Mapping a two-helix binding face on a small acidic target

The target is a DUF4298 domain-containing protein from Peptoniphilaceae. The binder is an 80-residue minibinder, improved by trying changes in sequence and keeping a mutant only when it came out ahead of the current parent. Every structure and outcome here was computed, not measured, and the predictions may be mistaken.

Target sequence: MNRNERVAAMEEILNDHSRAVAEFKEALAAFEKAQDAFDVLDRYYSSQDWFDDVDAYDEGEITVDCGVLTEDAVYDLIGDNYEMAKEMIRLANAILQKH

Starting binder: NELEEARRKLFRAIAHFIYIIEQAKRRAPEERRPLYERKIEEVERFGERVRNATEEEAEEAVKYLRREVKEFLREVDEAQ

Co-folded model of the target and the binder:
Amino acid sequence: MNRNERVAAMEEILNDHSRAVAEFKEALAAFEKAQDAFDVLDRYYSSQDWFDDVDAYDEGEITVDCGVLTEDAVYDLIGDNYEMAKEMIRLANAILQKH
Amino acid sequence: NELEEARRKLFRAIAHFIYIIEQAKRRAPEERRPLYERKIEEVERFGERVRNATEEEAEEAVKYLRREVKEFLREVDEAQ
């Protein structure tokens, strides 16, 4: 690898990583902002209202999209949210340990 | 296939109840937390008793659990 090829390869890595940082920053900010609305959903899932609304669904009273009344939808999202938090801790540890 | 789906729903209903009890425990005064810990153990023992439920038994167990959650939530509200 000559000098010019090495410099070009390093420049490409610089640009690609800069882009990755910018994209992650945007996604992280959006995910953080979404947590308040998720907390509202989480409280609903653990409330009397959720169970009453499931009963109403069983009686044919729900006329809107109601995937939220399945146990799977909210349960899986709660798990995904928690797993994402663990992944962020794991990655943060990996990066910081290189220092 | 239908048996597996019925058992999956039962497992999710059990996990849902435990999750609800955990939330109540986190908000409770320290002196009430052992009560919620015992309730979690009770629900876990129920799960062990029904681990081999038939399709019909699993469906009835889910209905039972949903009634138990409503009662639990009412009791938590009264204790507040």
């Amino acid at each position: 690898m000559n000098r010019n090829e090495r410099v070009a390869a390093m420049e490409e890595i610089l640009n690609d990583h800069s882009r990755a940082v910018a994209e992650f920053k945007e996604a992280l900010a959006a995910f953080e902002k979404a947590q308040d609305a998720f907390d509202v959903l989480d409280r609903y899932y653990s409330s009397q209202d959720w169970f009453d609304d499931v009963d109403a669904y069983d009686e044919g009273e729900i006329t809107v999209d109601c995937g939220v009344l399945t146990e799977d939808a909210v349960y899986d999202l709660i798990g995904d949210n928690y797993e994402m938090a663990k992944e962020m801790i794991r990655l943060a540890n990996a990066i910081l340990q290189k220092h | 296939n239908e048996l597996e789906e019925a058992r999956r729903k039962l497992f999710r209903a059990i996990a849902h109840f435990i999750y609800i009890i955990e939330q109540a425990k986190r908000r409770a005064p320290e002196e009430r937390r052992p009560l919620y810990e015992r309730k979690i153990e009770e629900v876990e023992r129920f799960g062990e008793r029904v681990r081999n439920a038939t399709e019909e038994e699993a469906e009835e167990a889910v209905k039972y659990l949903r009634r138990e959650v409503k009662e639990f939530l009412r009791e938590v509200d009264e204790a507040q």

The starting binder was modelled with its first and third helices against the target. The site is mostly helical and mixes two kinds of surface: acidic residues (Asp42, Asp52, Asp55, Glu71, Asp72, Asp76) and a greasy, aromatic patch (Tyr45, Trp50, Phe51, Tyr75, Ile78). On the binder's helix 1, Arg8 and Arg12 paired with the acids, His16 sat among Tyr45, Trp50, Phe51 and Glu71, and Tyr19 hydrogen-bonded to Asp42. On helix 3, Arg66 paired with Glu71, Lys70 paired with Asp52 and Asp55, and Val69 and Leu73 added nonpolar contacts.

The first mutant combined R12N and A24F. In the starting binder, Arg12 formed salt bridges with the target's Asp72 and Asp76 and lay against its Tyr75, while Ala24 had no lasting contact. The modelled interface improved, and both changes were carried forward. That is surprising, since Asn12 only grazed Glu71 and Asp72, and Phe24 touched nothing steadily. Elsewhere, the binder's Tyr19 moved onto Tyr45 and Tyr75, but the contacts don't really explain the gain.

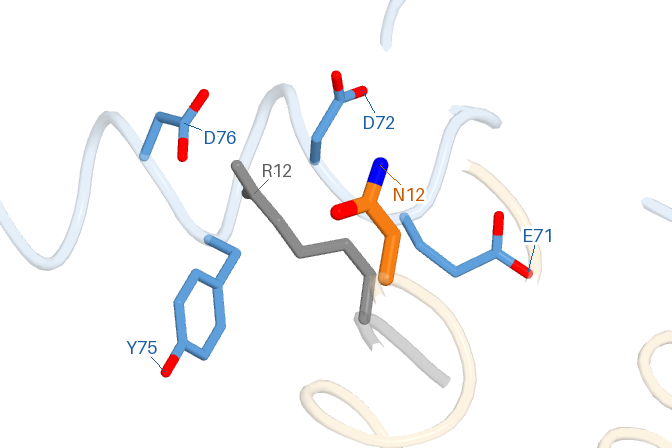
Close-up of R12N near the target's Glu71, Asp72, Tyr75 and Asp76, with the old side chain in gray, the new one in orange and the target in blue. Throughout, dashed lines are the polar contacts of just the one model drawn; the text follows the consensus of the predictions, so the two can differ.

Next came R8Y, A15R and V69I together. In this parent, Arg8 had no steady partner, Ala15 rested on the target's Tyr75, and Val69 on its Phe51. The modelled interface was essentially unchanged, so the parent stayed. Tyr8 now touched Asp72, Arg15 kept Tyr75 and added a salt bridge with Asp76, and Ile69 still met Phe51. Any benefit from the new charge pair may have been offset by the other changes.

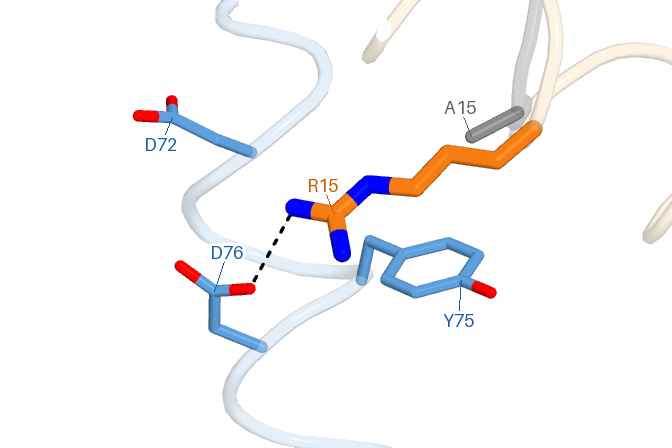
Close-up of A15R with the target's Asp72, Tyr75 and Asp76.

Another mutant paired Y19K with R74Y. Tyr19 hydrogen-bonded to the target's Asp42 and nestled against Tyr45, Tyr75 and Ile78; Arg74 only brushed Gln48. The combination was computed to be strongly unfavorable and was dropped. The model could not place the mutant reliably, so there are no new contacts to read. Lysine has no aromatic ring to replace tyrosine's, which may have contributed.

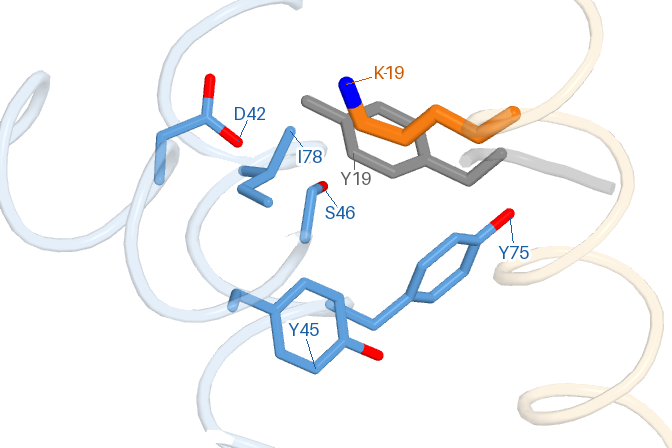
Close-up of Y19K with the target's Asp42, Tyr45, Ser46, Tyr75 and Ile78.

N12Y was tried alone, at the position where Asn12 made only glancing contact with the target's Glu71 and Asp72. The modelled interface improved greatly, and Tyr12 joined the parent. It lay against Glu71, Asp72, Tyr75 and Asp76 and hydrogen-bonded to Asp76, while the neighboring Arg8 came into contact with Asp72. Tyrosine probably suits this spot because it offers both an aromatic ring for Tyr75 and a polar group for the acids.

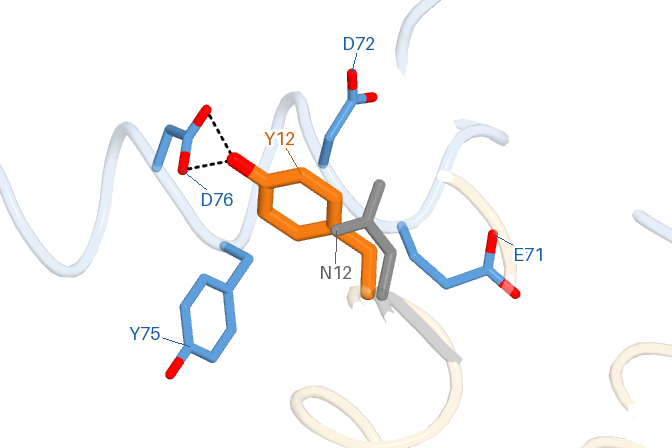
Close-up of N12Y with the target's Glu71, Asp72, Tyr75 and Asp76.

K70F, also a single change, replaced a lysine that formed salt bridges with the target's Asp52 and Asp55 and touched Gln48 and Phe51. It was computed to be highly unfavorable, and the parent kept its lysine. Phe70 held on only to Gln48. The likely reason is the loss of a positive charge facing two aspartates.

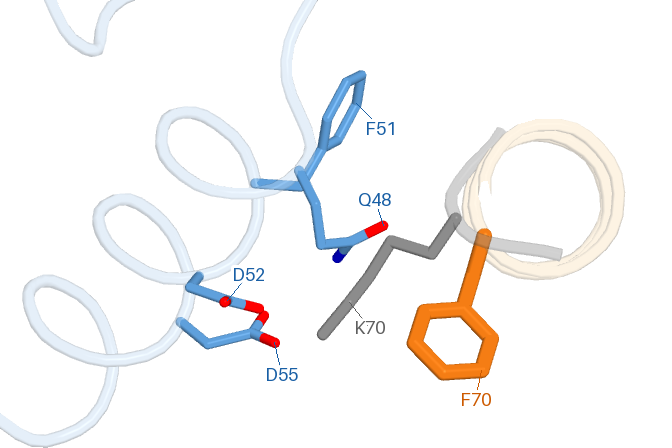
Close-up of K70F with the target's Gln48, Phe51, Asp52 and Asp55.

Then Y12R, A15L and Y19E were made together. Tyr12 covered Glu71, Asp72, Tyr75 and Asp76 on the target; Ala15 sat on Tyr75; Tyr19 bonded to Asp42 and touched Tyr45 and Ile78. The modelled interface deteriorated sharply, so none was kept. With no dependable pose, the three can't be separated by their contacts. Giving up two well-placed tyrosines at once is a plausible cause.

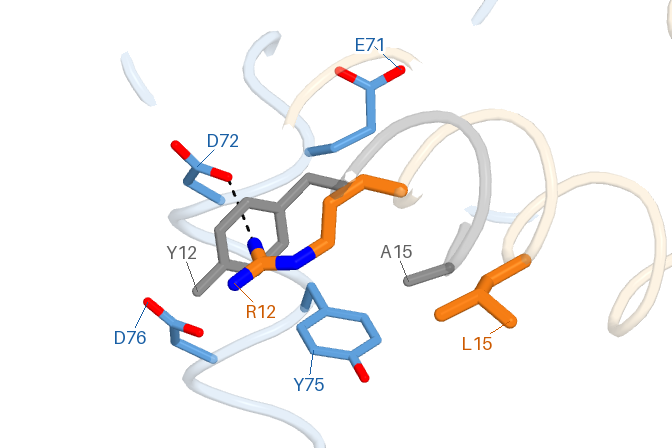
Close-up of Y12R and A15L with the target's Glu71, Asp72, Tyr75 and Asp76.

V62A and L73I followed as a pair. Val62 just reached the target's Glu71, while Leu73 rested on Ser47 and Phe51. This mutant was computed to be far less favorable than the parent and was set aside. Ala62 lost its slight contact, but Ile73 kept both of its partners, so the contacts listed don't account for so large a drop.

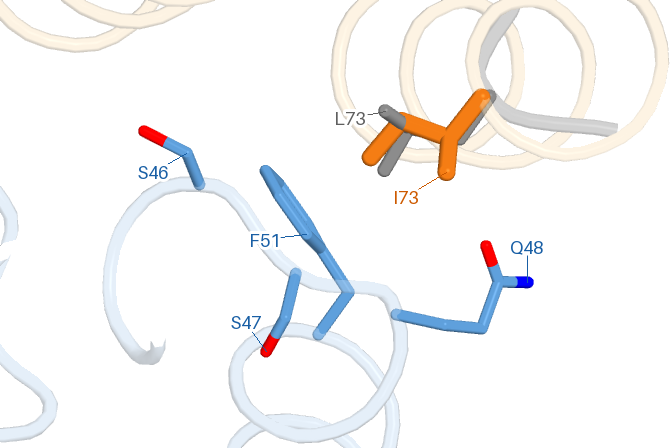
Close-up of L73I with the target's Ser46, Ser47, Gln48 and Phe51.

Y12N, H16R and Q23D came next. Tyr12 held its place over Glu71, Asp72, Tyr75 and Asp76. His16 hydrogen-bonded to the backbone of the target's Tyr45 and touched Tyr45, Trp50, Phe51 and Glu71. Gln23 only skimmed Ser46. The result was strongly unfavorable, and the parent stood. No pose was reliable, but Y12N simply undid the earlier N12Y gain, which could by itself explain much of the loss.

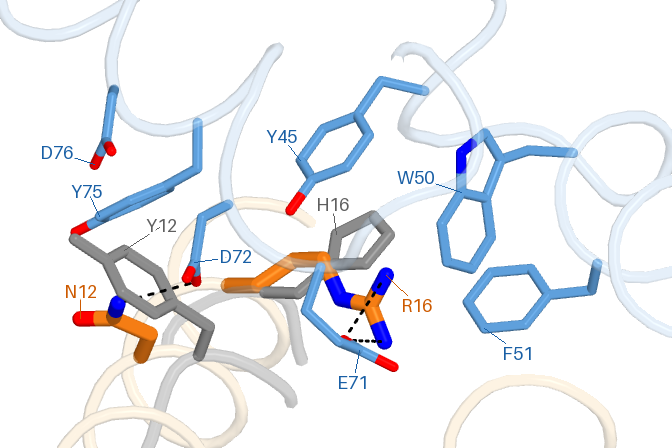
Close-up of H16R and Y12N with the target's Tyr45, Trp50, Phe51, Glu71, Asp72, Tyr75 and Asp76.

V62A was then tested by itself, removing the valine that lightly touched Glu71. The modelled interface deteriorated, though less than when L73I came along, and Val62 stayed. Ala62 had no steady contact, even as the backbone of the binder's Ala13 gained a hydrogen bond to Glu71. Alanine's smaller side chain may simply leave a gap. The comparison also suggests that isoleucine at 73 did harm of its own.

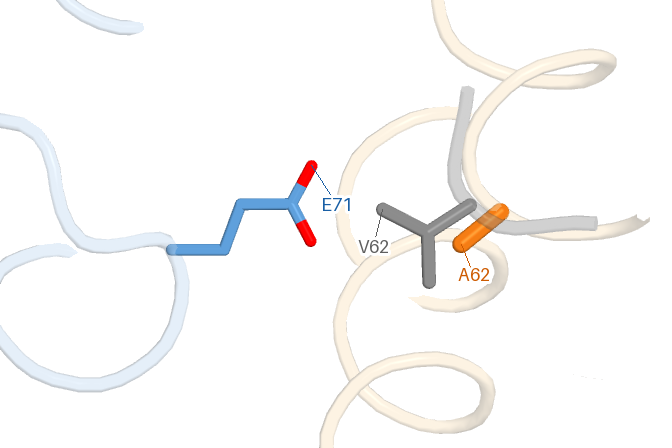
Close-up of V62A with the target's Glu71.

The next mutant joined Y19F to V62F. Tyr19 bonded to the target's Asp42 and leaned on Tyr45 and Ile78; Val62 barely met Glu71. The pair was computed to be markedly unfavorable, and neither was adopted. Phe19 kept Tyr45 and Ile78 but had no hydroxyl with which to keep the bond to Asp42, a likely part of the cost. Phe62 gained nothing, and Lys70 lost its salt bridge with Asp52.

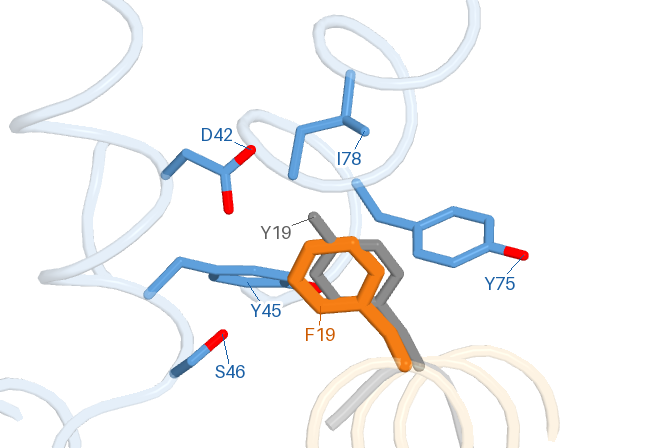
Close-up of Y19F with the target's Asp42, Tyr45, Ser46, Tyr75 and Ile78.

R8E, L73E and R74H made up another trio. By now Arg8 both touched and paired with the target's Asp72, Leu73 lay on Ser47 and Phe51, and Arg74 grazed Gln48. The modelled interface deteriorated, and the parent was retained. Glu8 placed a negative charge near Asp72, a probable source of repulsion. Glu73 swapped its nonpolar contacts for a hydrogen bond to Gln48, and His74 touched nothing steadily.

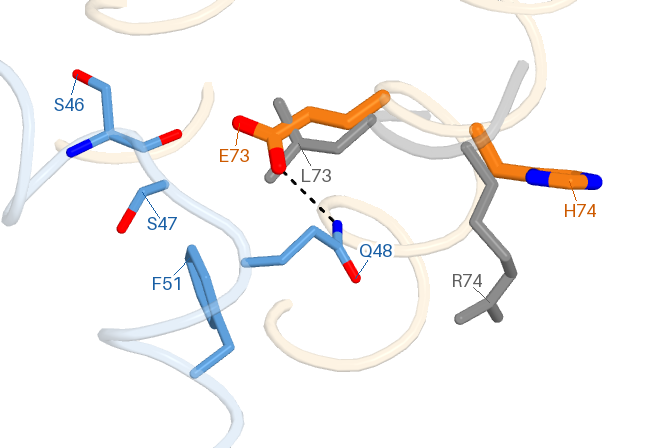
Close-up of L73E and R74H with the target's Ser46, Ser47, Gln48 and Phe51.

K70H again replaced the lysine that bridged to Asp52 and Asp55 and lay against Gln48 and Phe51. Tested alone, it was computed to be very unfavorable, so Lys70 remained. His70 hydrogen-bonded to Gln48 but reached neither aspartate. Histidine is mostly uncharged at neutral pH, so it probably could not stand in for lysine here.

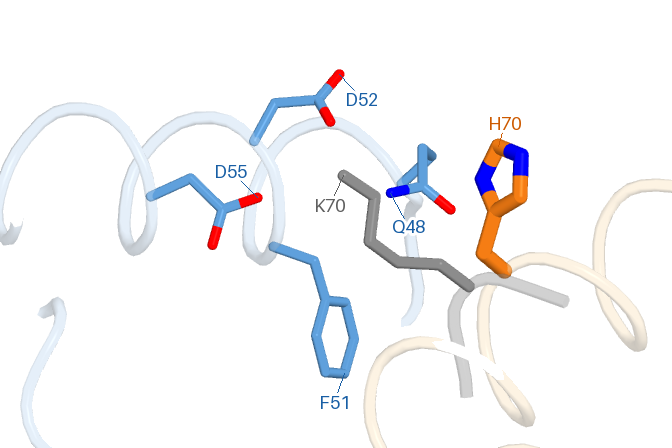
Close-up of K70H with the target's Gln48, Phe51, Asp52 and Asp55.

K70E and R74K were combined next, changing that same lysine and the arginine that only brushed Gln48. The modelled interface deteriorated severely, and both were rejected. Glu70 still touched Gln48 and Phe51 and hydrogen-bonded to Gln48, but its negative charge now sat close to Asp52 and Asp55. Repulsion there is the likeliest reason, while Lys74 made no steady contact.

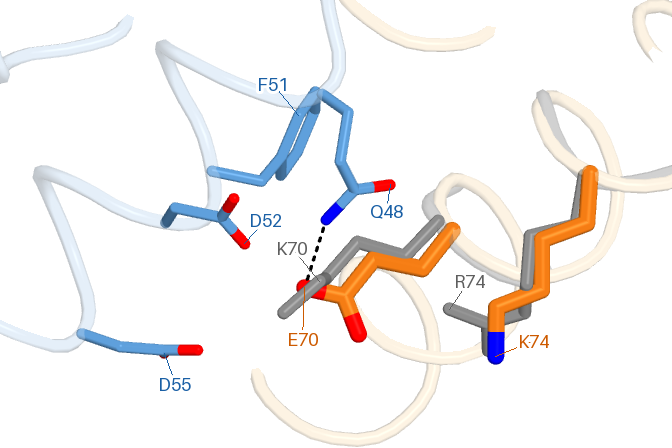
Close-up of K70E and R74K with the target's Gln48, Phe51, Asp52 and Asp55.

H16R, Y19L and V69Y were introduced together. His16 occupied the pocket lined by Tyr45, Trp50, Phe51 and Glu71, Tyr19 bonded to Asp42 beside Tyr45 and Ile78, and Val69 rested on Phe51. This mutant was computed to be far worse than the parent, which carried on unchanged. It too lacked a trustworthy pose. Leucine cannot make tyrosine's hydrogen bond, but the blame can't be divided among the three.

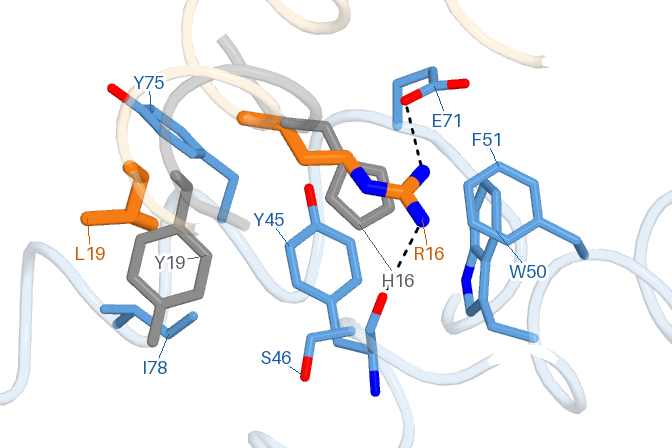
Close-up of H16R and Y19L with the target's Tyr45, Ser46, Trp50, Phe51, Glu71, Tyr75 and Ile78.

A13I, L73Y and R74K formed the next set. Ala13 lightly touched Glu71, Leu73 lay on Ser47 and Phe51, and Arg74 skimmed Gln48. The set was computed to be unfavorable, and the parent held. Tyr73 hydrogen-bonded to the backbone of the target's Ser46 and met Ser47 and Gln48, but lost Phe51. Ile13 and Lys74 had no lasting contact, and the binder's Arg66 lost its salt bridge with Glu71, a plausible contributor.

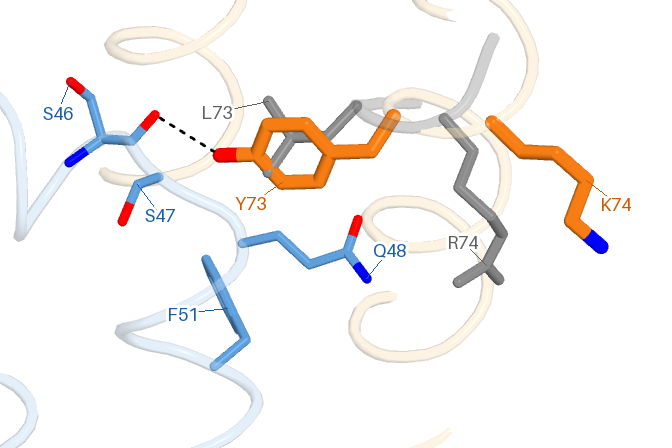
Close-up of L73Y and R74K with the target's Ser46, Ser47, Gln48 and Phe51.

Another trio held Y12P, Q23E and R74F. Tyr12 spanned Glu71, Asp72, Tyr75 and Asp76; Gln23 and Arg74 made only faint contact with Ser46 and Gln48. The modelled interface deteriorated dramatically, and nothing was kept. Pro12 lost Tyr75 and Asp76, and Arg8 lost Asp72. Proline fits poorly inside a helix, which may explain the wider disturbance. Glu23 bonded to Ser46 but sat near the like-charged Asp42.

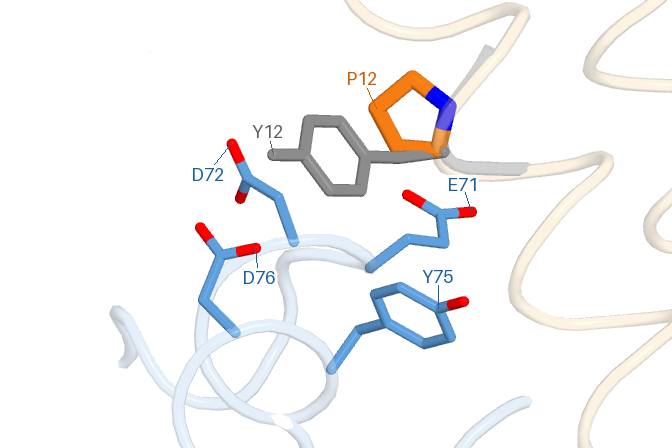
Close-up of Y12P with the target's Glu71, Asp72, Tyr75 and Asp76.

A15L, Q23K and V69A were then made together. Ala15 touched the target's Tyr75, Gln23 barely met Ser46, and Val69 rested on Phe51. The modelled interface improved, and all three entered the parent. Lys23 formed a salt bridge with Asp42 and hydrogen bonds to Ser46 and the backbone of Asp42. Leu15 and Ala69 kept their old partners. Lysine's positive charge beside Asp42 is the clearest candidate for the gain, though the trio was never split.

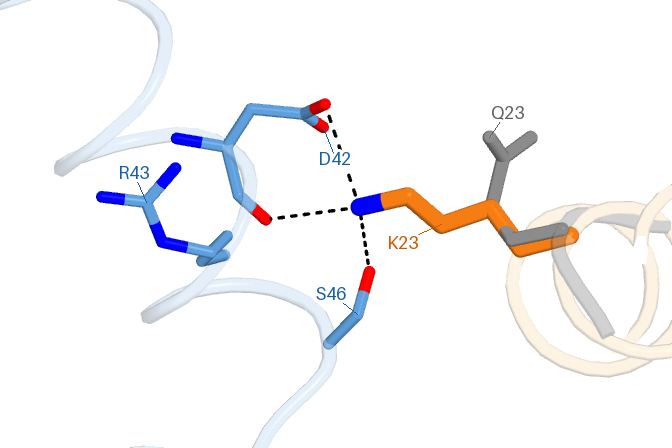
Close-up of Q23K with the target's Asp42, Arg43 and Ser46.

This last parent was the best design overall, predicted to be far better than the starting binder. It carries R12Y, A15L, Q23K, A24F and V69A.

Final binder: NELEEARRKLFYAILHFIYIIEKFKRRAPEERRPLYERKIEEVERFGERVRNATEEEAEEAVKYLRREAKEFLREVDEAQ

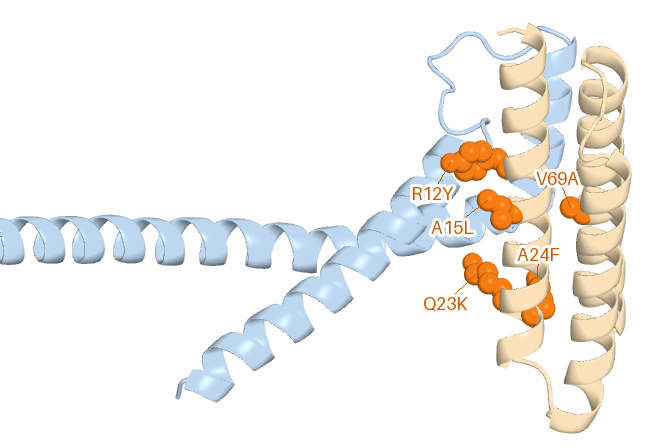
The whole final complex, with the target in pale blue, the binder in pale orange and the side chains that differ from the start shown as orange spheres.

Taken together, the predictions favor a binder that answers this target's acids with positive charge and its aromatic patch with well-fitted rings and nonpolar groups. Lysine at 70 has the firmest support: phenylalanine, histidine and glutamate all fared far worse, the first two as single changes. Lysine at 23, facing Asp42, looks helpful but was tested only in company. Arginine at 8 pairs with Asp72, though its own worth was never isolated, and Arg66, which pairs with Glu71, was never varied.

Position 12 favors tyrosine, whose large gain over asparagine came from a single change. Tyrosine also looks best at 19, where lysine, glutamate, phenylalanine and leucine all appeared in much poorer mutants, always with other changes. Histidine at 16 seems worth keeping, with the same caution. Valine at 62 was better than alanine, and leucine at 73 outlasted every replacement tried. Small or nonpolar residues are tolerated at 15 and 69, against Tyr75 and Phe51.

What the predictions advise against is negative charge facing the aspartates, proline within helix 1, and trading away the tyrosines at 12 and 19. A new hydrogen bond did not reliably make up for a lost salt bridge or a lost nonpolar contact.